# Changing a nanobody against nuclear transport factor 2

The nanobody covers a patch of nuclear transport factor 2, from a Candida yeast (Metschnikowiaceae), where the N-terminal helix lies beside a β-sheet and two of its loops. The patch offers aromatic and aliphatic side chains, acidic groups and exposed backbone.

Target sequence: MSVDFNTVATEFCNFYYQQFDNDRSQLGNLYREQSMLTFETSQLQGSKDIVEKLAGLPFAKVAHRISTLDAQPASPQGDILVMVTGELLIDEEQNAQRYSQVFHLIPDGSSYYVFNDIFRLNYS

Starting nanobody: DVQLVESGGGLVQAGGSLRLSCAASGFSLIYYNLYWGRQAPGKGREWVSGIRNVGGSTAYASSVKGRFTISRDNAKNTLYLQMNNLKPEDTALYYCVKEEIKFGLPASERSGNDYWGQGTQVTVSS

Folding the sequences together gives this model.
Amino acid sequence: MSVDFNTVATEFCNFYYQQFDNDRSQLGNLYREQSMLTFETSQLQGSKDIVEKLAGLPFAKVAHRISTLDAQPASPQGDILVMVTGELLIDEEQNAQRYSQVFHLIPDGSSYYVFNDIFRLNYS
Amino acid sequence: DVQLVESGGGLVQAGGSLRLSCAASGFSLIYYNLYWGRQAPGKGREWVSGIRNVGGSTAYASSVKGRFTISRDNAKNTLYLQMNNLKPEDTALYYCVKEEIKFGLPASERSGNDYWGQGTQVTVSS
């Protein structure tokens, strides 16, 4: 059964991964100066540094596949916490890499922006 | 299912006041921006006033600024428009609108996929 924060989270993740996989250099409008990304062990703050990190990742092709998506209100203020587990297919690799990602979405204008973004490859 | 039900319209003399209400169901106001639009006879739709889902910042068309006040009651899931000092040019069908979320797009690039209520008629006689 879908509720509002699940609907927003699902629409966000579908947009985010489609945009990431198509052209991750164009993700800047989803982040702000106060946004933080933890990508593996690297921590970055601000839309410019975050997008430079993502655009500079050493692969030409990527495809995200969501396995699970969970969402909750992050606070009574309308922000949303999203937890994703899934798989990445990178370039010509035979085996998918498994990952976990957390987004903290804050309402802004006609959209939401990512305040926190934590990404981890899952090692078995 | 999403529903927006406007009420509070009617016939009023110029200089008078009306308060419009919009009862929302099927979604929570806290996650979506809302606005009032209107359509005068034989005219296109006009944005009147908007209010953000969180933080409560408001905006008004220049033609109504200082006369109209938008507000929301999240506990009642209801949007309001207080209209004061009404003029004959305010005569229109007034709509409550749920704004489509546009991830990654500037506000100026909003699409026409917003959800519009049925409207409530406001008629201002001179």

All structures and binding effects described here come from computational prediction, not from experiments. Residues are numbered sequentially along each chain, without an antibody numbering scheme. Every change is in the binder, and each mutant is compared with its parent, the best design up to that point.

1. In CDR1, N33 hydrogen-bonds to the backbone of target G109. What does N33->T do? It is predicted to strengthen binding, and the mutant becomes the parent. T33 bonds to the same backbone, so the contacts do not explain the gain. Possibly the branched, less flexible threonine gives up less freedom on binding.

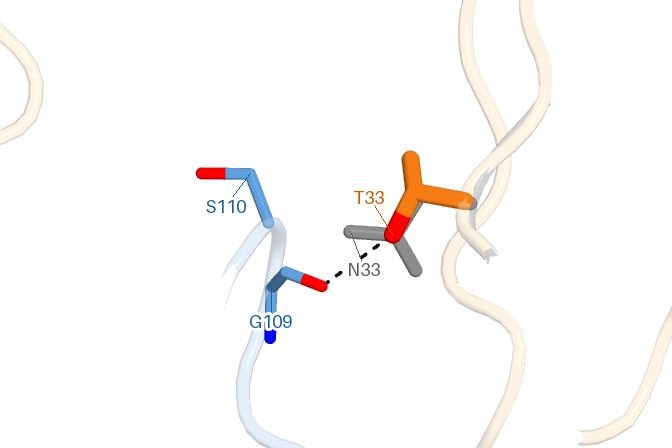
N33->T beside target G109 and S110, with the old side chain in gray, the new one in orange and target residues in blue. Throughout, dashed lines are the polar contacts of just the one model drawn; the text goes by what most predictions agree on, which may be fewer bonds.

2. Binder F27 grazes target D4, and Y32 rests against it. Y31 lies against target D4, F5, G78 and I80, its backbone bonding to Y112, while F103 meets target E11, F12, F15 and Y112. What follows from F27->S, Y31->F, Y32->R and F103->I together? Predicted affinity falls sharply, and the parent stays. The mutant cannot be placed reliably on the target. Removing three aromatic rings may cost both packing and loop shape, but no single change can be blamed.

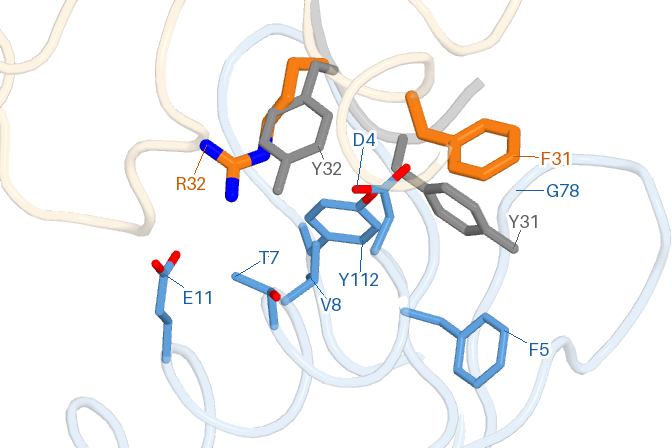
Y31->F and Y32->R, overlaid on the parent's pose, with target D4, F5, T7, V8, E11, G78 and Y112.

3. Binder G26 only brushes target M1 and D4, whereas Y31 sits among target D4, F5, G78 and I80. How does G26->S with Y31->S fare? The pair is predicted to be severely damaging and is dropped. No dependable binding arrangement emerges. Serine is probably too small to fill the space of the tyrosine ring, though losing a flexible glycine may also matter.

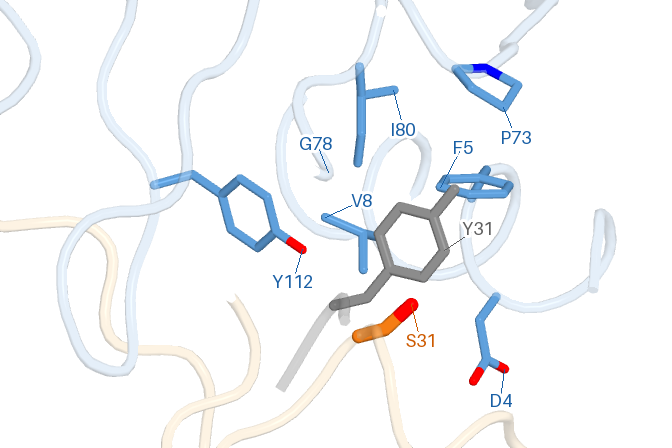
Y31->S with target D4, F5, V8, P73, G78, I80 and Y112.

4. In CDR2, R52 forms a salt bridge with target D108 and touches G109, and V54 leans on target P107. What happens with R52->E and V54->G? The modelled interface improves greatly, and both changes are carried forward. E52 still touches target G109, without the salt bridge, and G54 just reaches Q77 and P107. Binder S28 gains a hydrogen bond to target D4, and I30 settles against target Q77 and G78, although binder Y32, T33 and E99 lose contacts. Less bulk in CDR2 may let CDR1 seat differently, but the two changes are not separated.

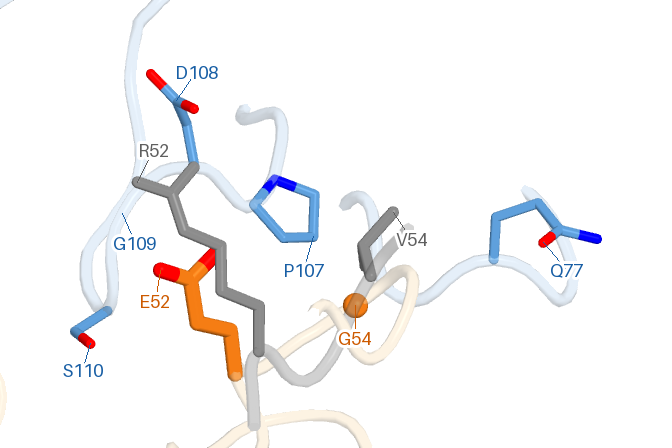
R52->E and V54->G with target Q77, P107, D108, G109 and S110.

5. In CDR3, I101 fits against target V8, S111 and Y112. What is the effect of I101->T? It is predicted to weaken binding greatly, so isoleucine stays. T101 reaches only Y112, and binder T33 and N53 lose the hydrogen bonds they make to target S110 in the parent. Threonine is branched like isoleucine but smaller and polar, which suggests that this site needs a larger hydrocarbon side chain.

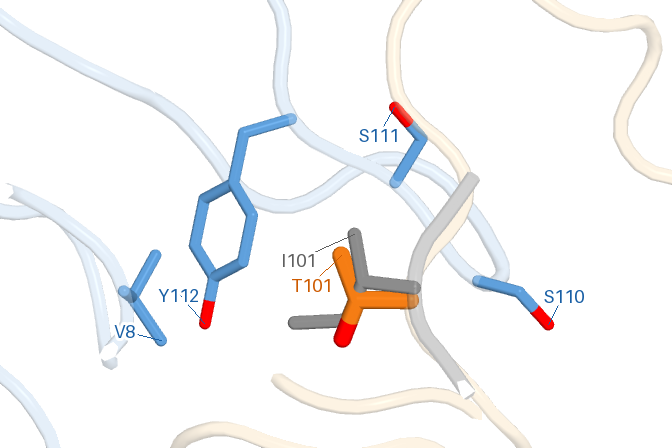
I101->T with target V8, S110, S111 and Y112.

6. Binder S28 bonds to target D4 through both backbone and side chain, and G54 skims target Q77 and P107. What do S28->Y and G54->Y bring? The modelled interface deteriorates badly, and neither is kept. Y54 lies against target Q77, I106 and P107, but Y28 retains only the backbone bond. Binder T33 and N53 release target S110, while new hydrogen bonds form elsewhere. The large rings may push the loops into a poorer fit despite the added contacts.

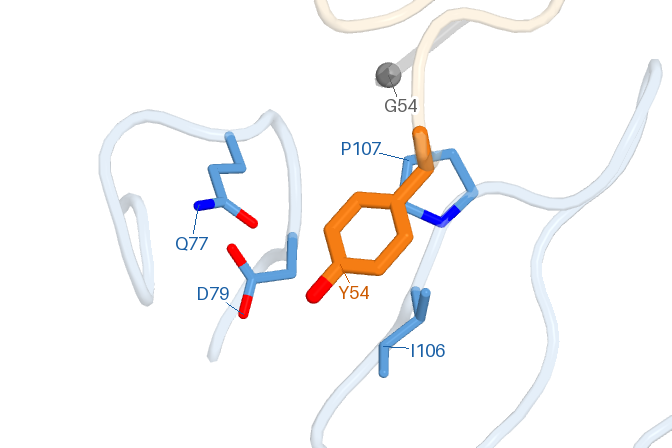
G54->Y with target Q77, D79, I106 and P107.

7. Binder G26 now has no lasting contact, and T33 touches and hydrogen-bonds to target S110. Where do G26->S and T33->I lead? They are predicted to impair binding heavily, leaving the parent in place. I33 rests on target G109 and S110, but its side chain cannot hydrogen-bond, and binder S28 and N53 also lose bonds. The missing hydroxyl is a plausible cause, yet G26->S, shared with mutant 3, cannot be ruled out.

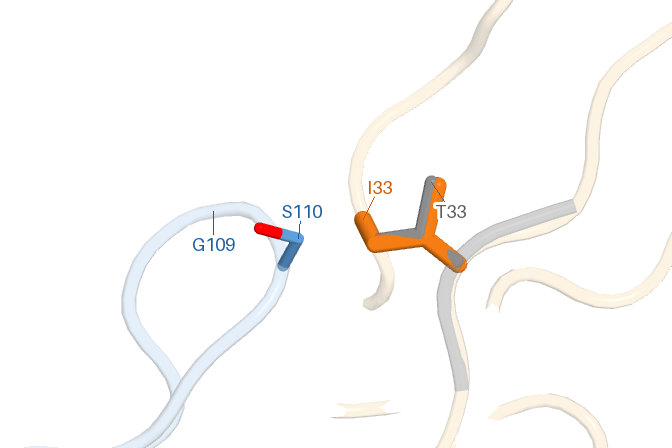
T33->I beside target G109 and S110.

8. Binder Y32 and I101 both touch target V8, with I101 also on S111 and Y112. F103 covers target E11, F12, F15 and Y112, and the G104 backbone bonds to target N29. What comes of Y32->N, I101->N, F103->I and G104->E? Predicted affinity falls steeply, and the set is discarded. With no trustworthy placement, new contacts are unknown. The loss of so much nonpolar surface is a likely cause, and the new glutamate might also be repelled by target E11.

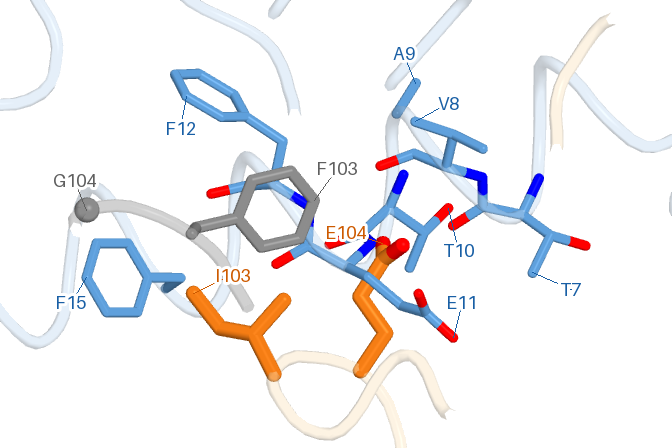
F103->I and G104->E, overlaid on the parent's pose, with target T7 through F12 and F15.

9. Binder G55 makes no consistent contact with the target. What does G55->R do? It is predicted to be tolerated, with little difference either way, and the parent is retained. R55 merely grazes target Q77, and binder T33 and N53 move their hydrogen bonds from target S110 to the G109 backbone. The arginine probably stays mostly in solvent, and the two bonding patterns seem comparable.

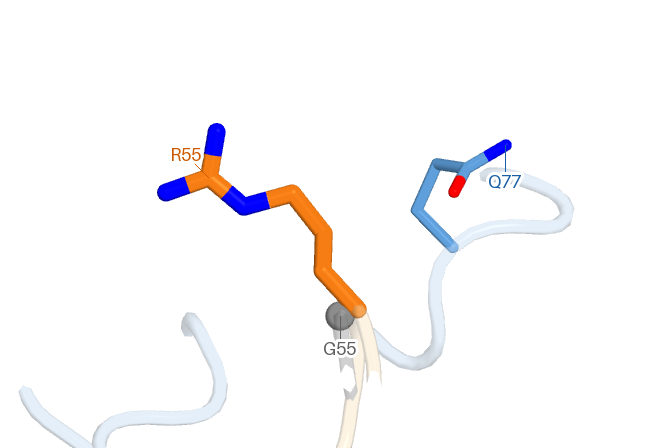
G55->R near target Q77.

10. Binder S28 bonds to target D4, I30 lies on target Q77 and G78, G55 is free, and I101 meets target V8, S111 and Y112. How do S28->N, I30->L, G55->R and I101->L fare together? The combination is predicted to be advantageous and becomes the parent. N28 rests against D4 and keeps its backbone bond, L30 touches G78, R55 brushes Q77, and L101 spans V8 and Y112. Binder Y32 regains target D4, and binder T33 and N53 switch to the target's G109 backbone. Leucine appears to preserve the nonpolar fit at 101. G55->R did little alone, but the gain cannot be assigned to any one change.

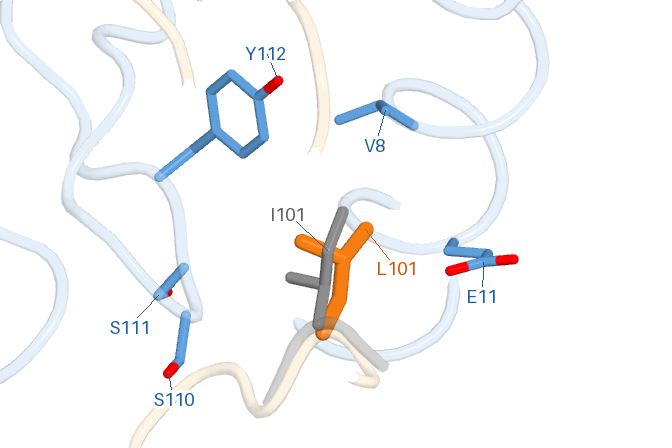
I101->L with target V8, E11, S110, S111 and Y112.

11. Binder N28 holds target D4, while T33 and E52 contact target G109. N53 nestles against target P107 and G109 and bonds to the backbones of D108, G109 and S111. What results from N28->S, T33->N, E52->R and N53->A? This mutant is predicted to weaken binding markedly and is set aside. The three restored residues keep similar contacts, but A53 only skims target P107 and Y112. Binder E99 loses its bond to target S110, while L105 picks up target F15. Losing the N53 amide, which suits exposed backbone, is the likeliest cause, although the reversions may contribute.

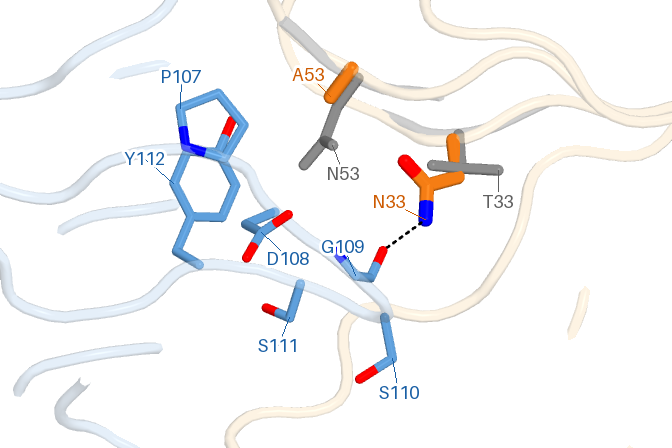
N53->A and T33->N with target P107 through Y112.

12. Binder E52 lies against target G109, and L101 against target V8 and Y112. What about E52->G with L101->S? The modelled interface deteriorates greatly, so the parent stands. G52 hardly reaches G109, and S101 has only glancing contact with target E11 and S110. Binder K102 gains a backbone bond to target S111, while E99 loses its bond to S110. The vacated nonpolar site probably matters, though glycine at 52 could also loosen CDR2.

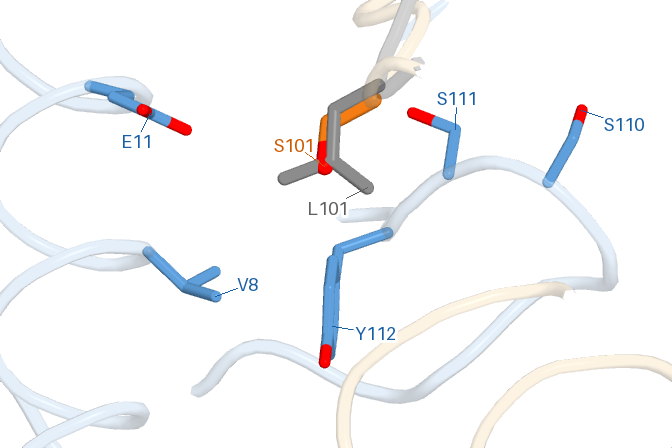
L101->S with target V8, E11, S110, S111 and Y112.

13. With binder L101 again bridging target V8 and Y112, what does L101->G do alone? Predicted affinity falls a long way, and leucine is kept. G101 leaves both partners and just brushes target S110. Binder K102 loses its backbone pairing with target S110 and N53 its packing against G109, although T33 now touches S110. The leucine seems both to cover nonpolar surface and to steady the neighbouring backbone.

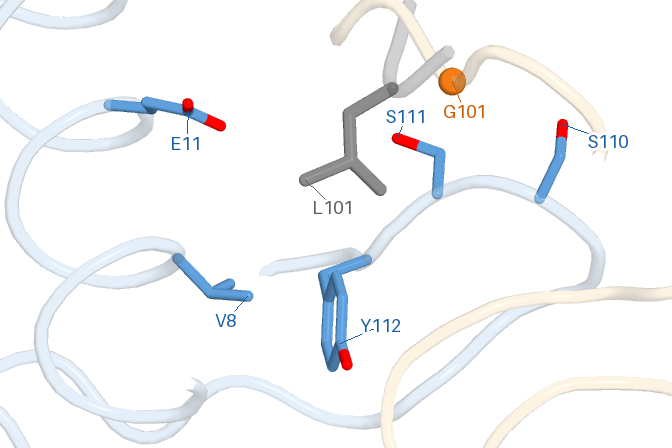
L101->G with target V8, E11, S110, S111 and Y112.

14. Binder Y31 sits against target D4, F5, G78 and I80, with a backbone bond to Y112. What is the effect of Y31->F, which removes only the hydroxyl? It is predicted to impair binding, though less drastically than the preceding mutant, and tyrosine stays. F31 keeps all the same contacts, so they offer no explanation. The hydroxyl may suit a partly polar edge of the site.

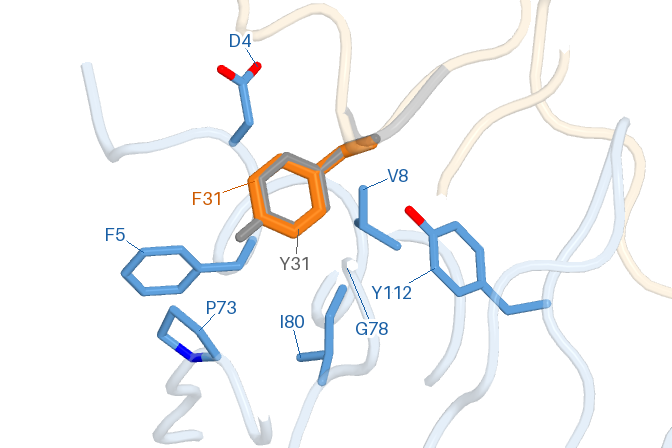
Y31->F with target D4, F5, V8, P73, G78, I80 and Y112.

15. Binder F103 rests among target E11, F12, F15 and Y112. How does F103->W compare? Predicted affinity is essentially unchanged, and the parent keeps phenylalanine. W103 holds the same partners and adds target V8 and S111, while binder E99 loses its bond to target S110. The site apparently has room for a larger aromatic ring but gives no net reward for it.

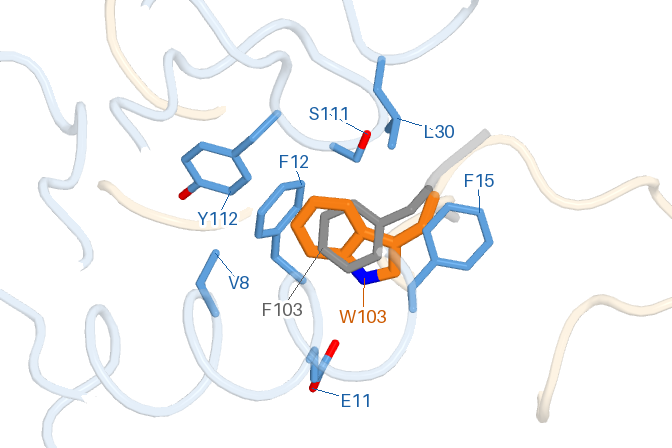
F103->W with target V8, E11, F12, F15, L30, S111 and Y112.

The best design is mutant 10, which is predicted to bind far better than the starting nanobody. It carries S28->N, I30->L, N33->T, R52->E, V54->G, G55->R and I101->L.

Final sequence: DVQLVESGGGLVQAGGSLRLSCAASGFNLLYYTLYWGRQAPGKGREWVSGIENGRGSTAYASSVKGRFTISRDNAKNTLYLQMNNLKPEDTALYYCVKEELKFGLPASERSGNDYWGQGTQVTVSS

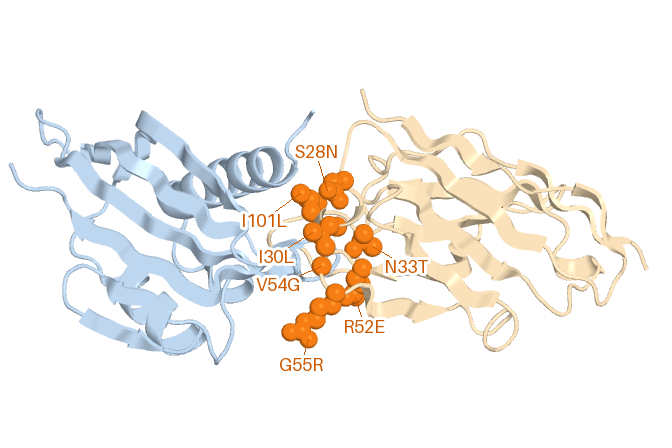
The final complex, with the target in pale blue, the binder in pale orange and side chains that differ from the start as orange spheres.

The predictions favor a binder with three large, mostly nonpolar anchors. Position 31 prefers tyrosine to phenylalanine against target D4, F5, G78 and I80. Position 101 needs an aliphatic side chain, leucine or isoleucine, across target V8 and Y112. Position 103 takes phenylalanine or tryptophan against target F12, F15 and Y112, although its ring is never removed in isolation.

Around these anchors, the models favor compact hydrogen-bonding side chains, T33 and N53, facing the target's D108 to S111 turn, with backbone bonds from binder 28 to target D4 and from binder 102 to target S110. Glutamate at 52 with glycine at 54 is preferred to arginine with valine, even at the cost of a salt bridge, and position 55 accepts glycine or arginine. The clearest thing to avoid is a small or polar residue at 101. On the weaker evidence of combined changes, the predictions also disfavor serine at 26 or 31, isoleucine at 33 or 103, alanine at 53, and tyrosines together at 28 and 54.